The target is a YlbF family regulator from Eubacteriales.

Target sequence: MEIMEAAHELGNLIKKSEQYVNLKESEALALKDSEGVQLLNDLRILQSEYNKAIKEKLGNEAITSLKHLVEMKQEEIFEYRPTGLFVKAKNEFDAFMKEINDKIIEGITGEAPSCKSGGCSGCKSCGH

Starting minibinder: MSKQQKIGIALVLAPEQNPELFEAQDEADAEEDPEKREEMLDEVEEAILNSPSYGFYYKLASN

Predicted complex (target, then binder):
């Protein structure tokens, strides 16, 4: 199997995963919900205002207030069921993709994830 | 869903932070000439599609 063909087949397997299916379904429901779309747009606007405050050096009080508003909107998005389910599915999919990337790296280097330096006393299955 | 809305969603969902893309979209949103605004949005879209993380979430919102 050629390397580019193998990469495409991996994409096909990812598409069938529970993690991708949950992401796609939750995204569709969140984006059909007018309140959900409004919440996501609110976050974009607040993030933009926060970015401008940093660029224009408006001072710590203004930057801290905008950061607080961004965080409050993020919490509101998490608590509203359609967007909250979407954000949870996004976080799970991102973690799944990281696991896949770690397996690719393991294949390249031949090294599985190791124990922490200095804390490897419990790695009996690794050492035999 | 409009190109403008899909760009906005990608910007808030991707784990990457890129203030220049937020600024570019704000500039496009402020443009009153619809032909120029569409050209500016096309440039933002191209930048998003050239980024793996932004591009993924942009395409997801497009389905």
């Amino acid at each position: 199997m050629e390397i580019m063909e193998a990469a495409h087949e991996l994409g096909n397997l990812i598409k069938k995963s529970e993690q991708y299916v949950n992401l796609k379904e939750s995204e569709a429901l969140a984006l059909k919900d007018s309140e959900g779309v409004q919440l996501l747009n609110d976050l974009r606007i607040l993030q933009s205002e926060y970015n401008k405050a940093i660029k224009e050096k408006l001072g710590n009080e203004a930057i801290t207030s905008l950061k607080h508003l961004v965080e409050m909107k993020q919490e509101e998005i998490f608590e509203y069921r359609p967007t909250g389910l979407f954000v949870k599915a996004k976080n799970e999919f991102d973690a799944f993709m990281k696991e896949i990337n770690d397996k690719i790296i393991e294949g390249i280097t031949g090294e599985a994830p190791s124990c922490k330096s200095g804390g490897c006393s419990g790695c009996k299955s690794c050492g035999h | 869903m409009s190109k403008q809305q899909k760009i906005g969603i990608a910007l808030v969902l991707a784990p990457e932070q890129n203030p220049e893309l937020f600024e570019a979209q704000d500039e496009a949103d402020a443009e009153e000439d619809p032909e120029k605004r569409e050209e500016m949005l096309d440039e933002v879209e191209e930048a998003i599609l050239n980024s793996p993380s932004y591009g993924f979430y942009y395409k997801l919102a497009s389905n």

All structures and effects described here came from computational prediction, and real binding may differ.

## Step 1: M1I, D26N and F56A

Due to M1→I, D26→N and F56→A in the binder, the predicted interaction was severely undermined. M1 had rested against the target's L31, and F56 against its Y20, L23 and F93. D26 had formed salt bridges with the target's R44 and K52 and a hydrogen bond to S48. The variant had no reliable placement on the target. Losing a charge or an aromatic ring could each be costly, but this step could not separate the causes.

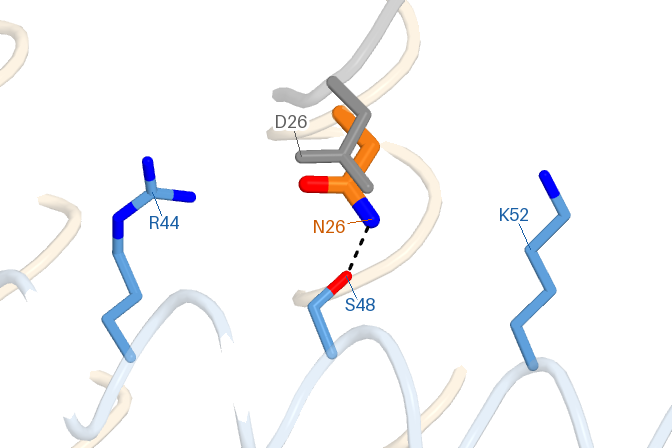
D26→N beside the target's R44, S48 and K52, with the old side chain gray, the new one orange and target residues blue. These views use one predicted model apiece and draw its polar contacts as dashes; the description keeps to bonds found in a majority of the models.

## Step 2: A61L

Carrying A61→L, the binder was expected to attach more firmly. This helix 4 position kept its backbone hydrogen bond to the target's E27, while the longer side chain reached L31, probably covering hydrophobic surface that alanine could not. Elsewhere, the binder's Q25 met the target's R44 and its L60 met K24, although its I9 left L31. L61 entered the working design.

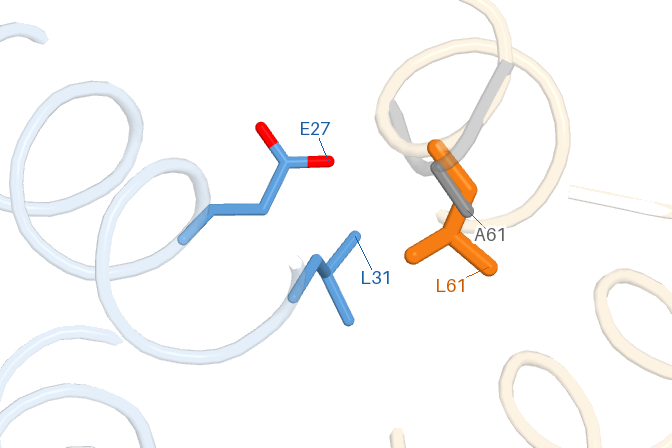
A61→L with the target's E27 and L31.

## Step 3: V12D

For the V12→D variant, predicted affinity declined sharply, and no trustworthy bound structure emerged. V12, in helix 1, had nestled against the target's L43 and R44. An acid near arginine might look attractive, but burying a charge beside leucine means stripping away its water, which probably outweighed any attraction.

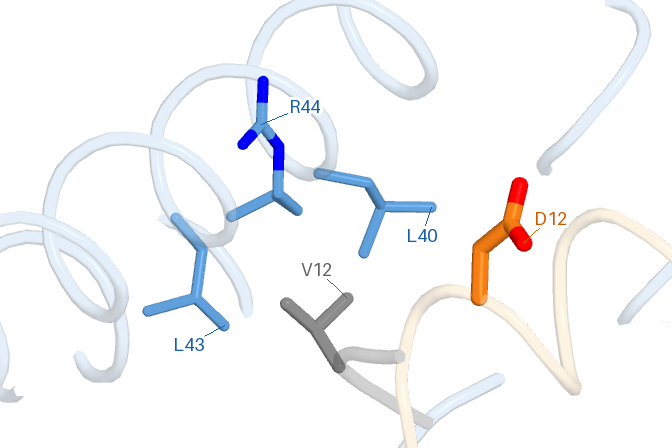
V12→D laid onto the earlier design's pose, with the target's L40, L43 and R44.

## Step 4: F22I

Judged against the working design, F22→I conferred greatly diminished binding in the model. The ring of F22, in helix 2, had lain across the target's R44, Q47 and S48, and without it the binder's position became uncertain. Isoleucine is hydrophobic too, but its shorter, branched shape probably could not replace that broad, flat face.

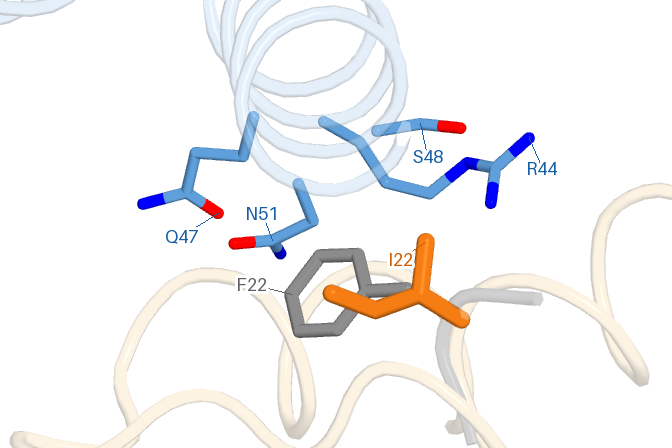
F22→I with the target's R44, Q47, S48 and N51.

## Step 5: D26N

Following D26→N alone, the target was predicted to be bound far worse than by the working design. The helix 2 aspartate had paired with the target's R44 and hydrogen-bonded to S48, whereas the variant could not be placed with confidence. Asparagine has nearly the same shape and still makes hydrogen bonds, so the missing negative charge was the likely cause.

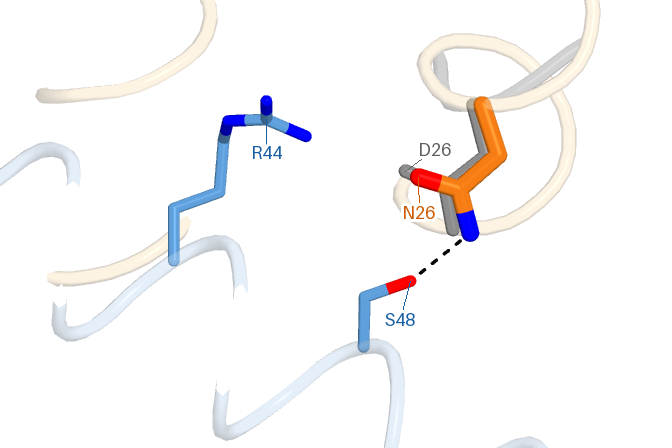
D26→N with the target's R44 and S48.

## Step 6: L60A

Due to L60→A, the modelled interaction was badly weakened, with no dependable binding arrangement. From helix 4, L60 had contacted the target's Y20, L23, K24 and E27. Even charged residues such as lysine and glutamate offer nonpolar stems to lean on, and alanine was presumably too short to fill the space among them.

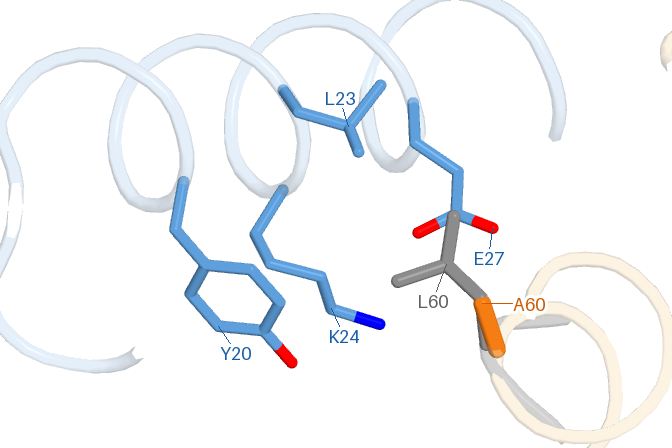
L60→A with the target's Y20, L23, K24 and E27.

## Step 7: I9W, F56M and Y57L

Carrying I9→W, F56→M and Y57→L, the binder was predicted to attach about as firmly as before. In helix 1, I9 had touched the target's L40, and tryptophan added A30, L31 and F86. M56 kept the target's F93 and traded Y20 and L23 for M97. L57 stayed against the target's K90 but lost L23 and the hydrogen bond to D94. With neighboring contacts also shifting, gains and losses may have cancelled. The working design was unchanged.

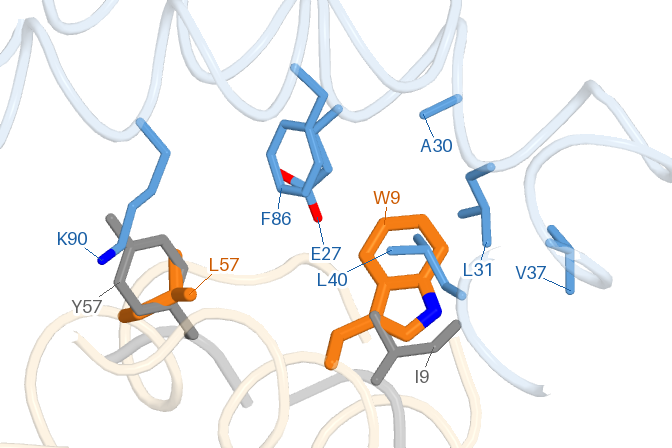
I9→W and Y57→L with target residues including A30, L31, L40, F86 and K90.

## Step 8: D26L

For the D26→L variant, computed affinity fell steeply, and the complex could not be modelled reliably. Leucine can neither pair with the target's R44 nor hydrogen-bond to S48, as aspartate had. Together with the asparagine result, this suggested that the site wanted an acid.

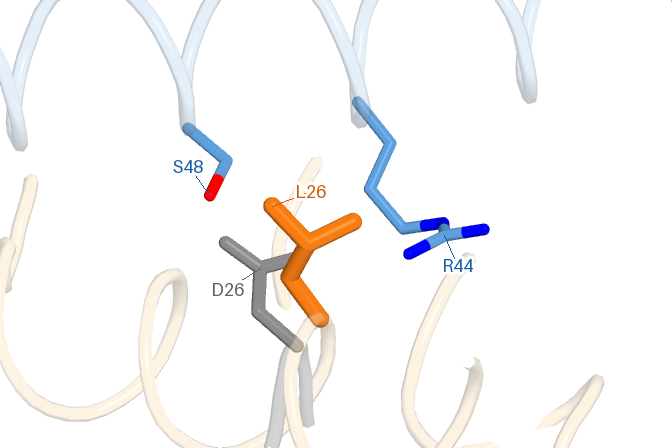
D26→L with the target's R44 and S48.

## Step 9: Q25L

Compared with the working design, Q25→L conferred improved predicted binding. Both side chains at this helix 2 position lay against the target's R44, so no new partner explained the gain. Leucine may have suited the arginine's hydrocarbon stem better, and it also favors helices. It was carried forward.

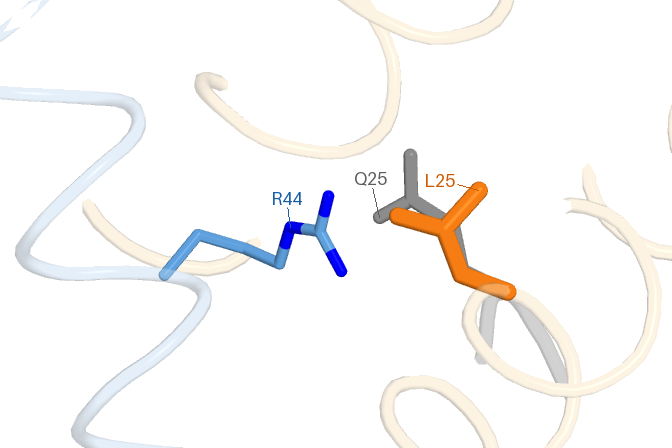
Q25→L with the target's R44.

## Step 10: Q17V, D29E and G55K

Following Q17→V, D29→E and G55→K, the target was expected to be bound better than by the working design. In a binder loop, V17 settled against the target's Q47, which glutamine had only grazed. E29 preserved the salt bridge to the target's R44. The binder's position 55 had no consistent target contact either way, though replacing glycine may have steadied helix 4. All three were kept, with their individual contributions unknown.

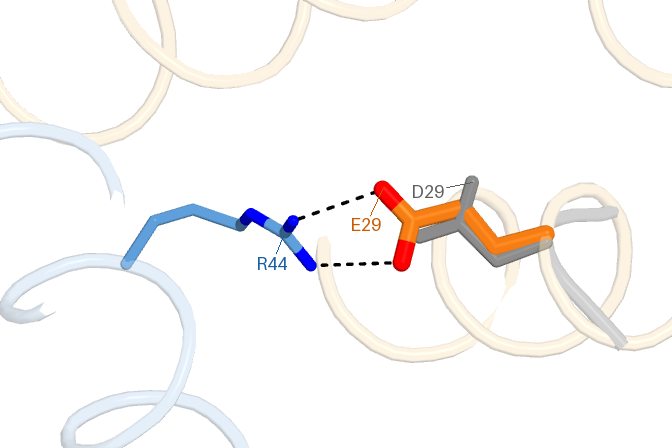
D29→E with the target's R44.

## Step 11: Q5E

With Q5→E, the predicted interaction was essentially undisturbed. This helix 1 position only brushed the target's V37 before and after, so the new charge apparently had little to attract or disrupt. The working design retained Q5.

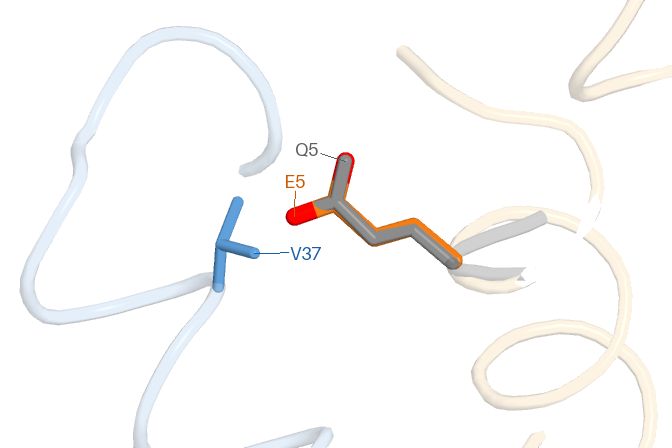
Q5→E with the target's V37.

## Step 12: L13F, Y57R and L60M

Carrying L13→F, Y57→R and L60→M, the binder was expected to attach much less firmly. In helix 1, F13 kept the target's F86 and K90 and added L40 and V87, but lost the backbone hydrogen bond to K90. R57 made a salt bridge with the target's D94 while giving up L23 and K90. M60 lost the target's L23 and E27, gaining F93 and a backbone hydrogen bond to K24.

The binder's F56 also left the target's L23, and its V17 left Q47. The new contacts apparently could not make up for the disrupted packing, though no single substitution could be blamed.

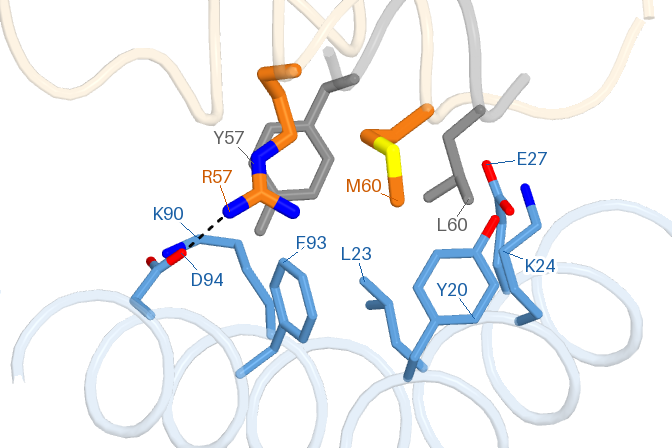
L60→M and Y57→R with the target's Y20, L23, K24, E27, K90, F93 and D94.

## Step 13: L13R

For the L13→R variant, predicted affinity dropped heavily, and no convincing complex formed in the model. L13 had sat against the target's F86 and K90, with its backbone hydrogen-bonded to K90. Arginine would bring a long, positive side chain to a hydrophobic contact beside a lysine, probably a mismatch in both shape and charge.

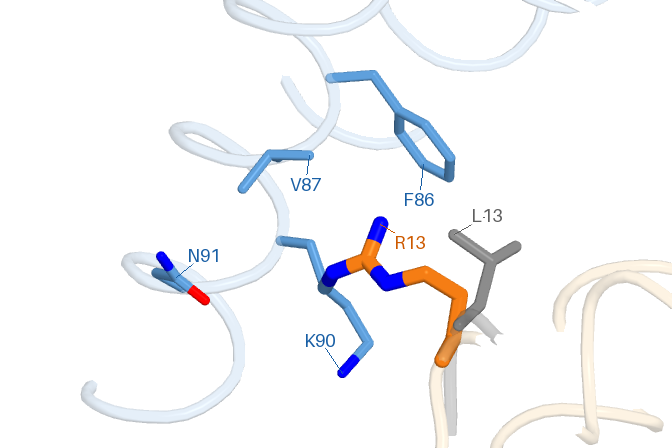
L13→R with the target's F86, V87, K90 and N91.

## Step 14: I9F, L25M and F56Y

Judged against the working design, I9→F, L25→M and F56→Y conferred no real change in predicted binding. F9 reached beyond the target's L40 to L31 and V37, while M25 barely met R44. Y56 kept the target's F93 and hydrogen-bonded to D94, but left Y20 and L23. The binder's L60 also moved from the target's Y20, L23 and K24 toward F93. As in step 7, wider contact at position 9 came with losses elsewhere, and nothing was kept.

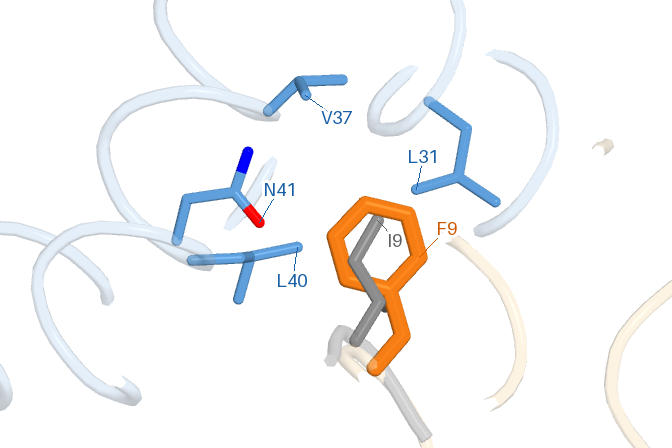
I9→F with the target's L31, V37, L40 and N41.

## Step 15: P15H and E23P

Following P15→H and E23→P, the target was predicted to be bound far more weakly, with no well-defined position for the binder. P15, in a loop, had only skimmed the target's D94, while E23 had formed a salt bridge with the target's K55. Proline at 23 removed that charge and may have distorted helix 2, though losing the loop's rigid proline could also have mattered.

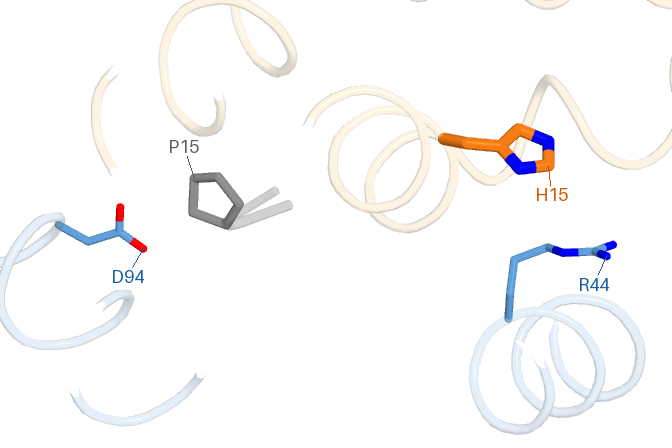
P15→H laid onto the earlier design's pose, with the target's R44 and D94.

## Step 16: L61Y

Due to L61→Y, the computed interaction was strongly undermined. Tyrosine left the target's L31 and lay against E27 and F86 instead. The binder's F56 lost the target's L23, and its L60 lost K24 and E27. Since leucine had improved on alanine here, the site seemed to have a size limit, with the ring probably pushing helix 4 out of place.

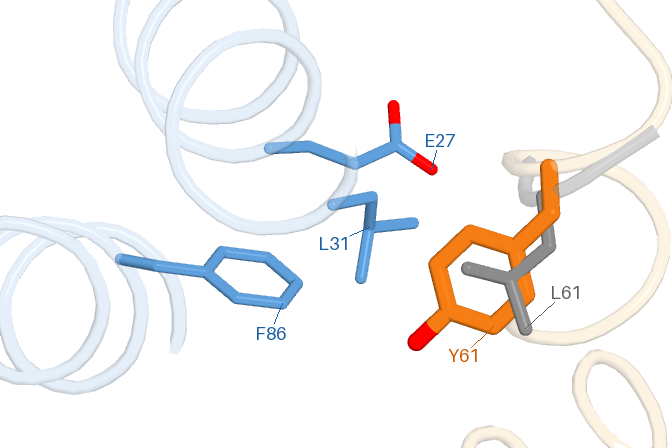
L61→Y with the target's E27, L31 and F86.

## Step 17: A14Y and D26H

Carrying A14→Y and D26→H, the binder was modelled as attaching far less firmly. Loop position 14 remained at the fringe of the target's K90 despite its new ring. D26 had been engaging the target's R44, K52 and S48, but histidine held none of them. The binder's I9 also lost the target's L40, and its F56 and L60 lost L23. Earlier results made position 26 the likelier cause, though it was not isolated here.

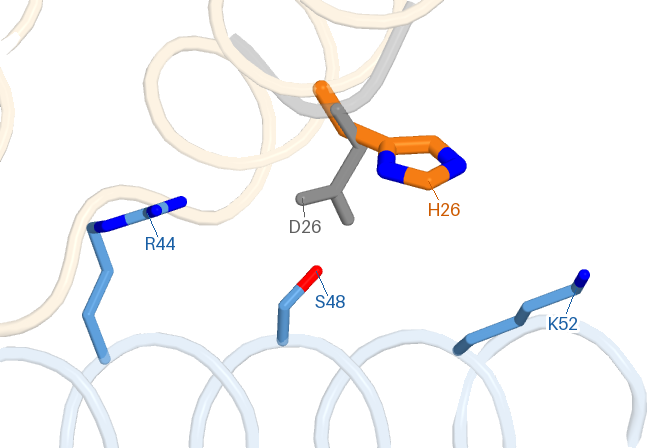
D26→H with the target's R44, S48 and K52.

## Step 18: V17P, D26S and F56M

For the variant with V17→P, D26→S and F56→M, predicted affinity declined greatly. P17 lost the target's Q47, and M56 kept F93 but not Y20 or L23. The binder's M1, L13 and L60 lost some packing too. S26 preserved the hydrogen bond to the target's S48 without the salt bridges to R44 and K52. That fitted a need for negative charge, although the other substitutions may have contributed.

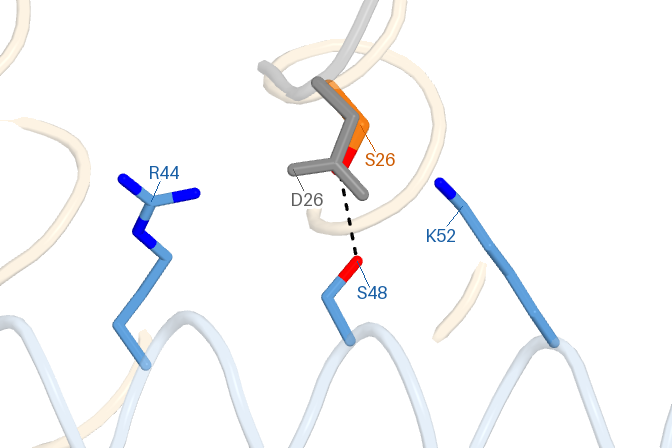
D26→S with the target's R44, S48 and K52.

## Step 19: I48L and Y57E

Relative to the working design, I48→L and Y57→E conferred improved binding in the prediction. The binder's position 48, in helix 3, had no lasting target contact before or after. E57 stayed against the target's K90 and added a salt bridge to it, while losing L23 and the hydrogen bond to D94. The binder's L60 also left the target's Y20. The salt bridge may have outweighed these losses and the nearby like charge of D94, but an indirect effect of L48 remained possible. Both were kept.

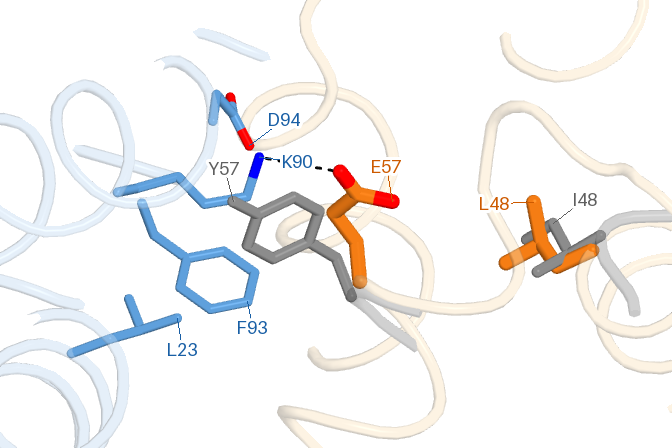
Y57→E and I48→L, shown with the target's L23, K90, F93 and D94.

## What the predictions favored

The best design overall combined Q17→V, Q25→L, D29→E, I48→L, G55→K, Y57→E and A61→L. It was predicted to bind far better than the starting design, with a confidently modelled interface.

Final sequence: MSKQQKIGIALVLAPEVNPELFEALDEAEAEEDPEKREEMLDEVEEALLNSPSYKFEYKLLSN

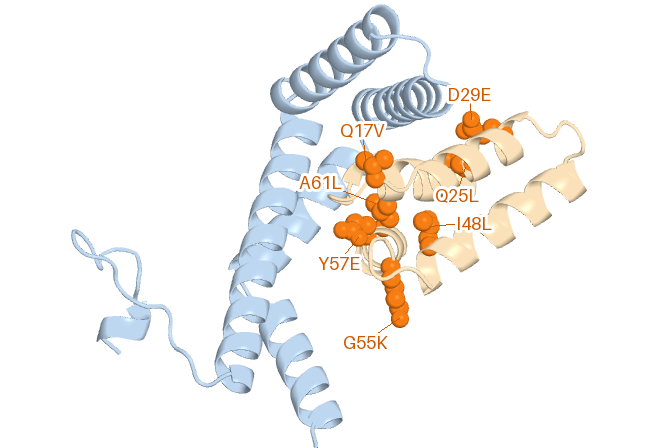
The final complex, with the target pale blue, the binder pale orange and side chains that differ from the start as orange spheres.

Around the target's R44, the predictions favored a mix of acids and nonpolar side chains. Aspartate at binder position 26 stood out, since every variant lacking it fared far worse. Valine at 12, phenylalanine at 22 and leucine at 25 supplied the packing, while acids at 29 and 23 paired with the target's R44 and K55.

On the other part of the site, they favored leucines: binder position 13 against the target's F86 and K90, 60 against L23, K24 and E27, and 61 against L31. Phenylalanine at 56 covered the target's Y20, L23 and F93. Glutamate at 57 and valine at 17 belonged to improved designs, though neither was tested alone. Position 5 tolerated an acid, and 9 and 56 accepted other bulky residues in combination, without net gain.

The predictions argued against removing the charge at 26, putting charge at 12 or 13, shrinking 22 or 60, placing tyrosine at 61 and, less certainly, introducing proline into helix 2.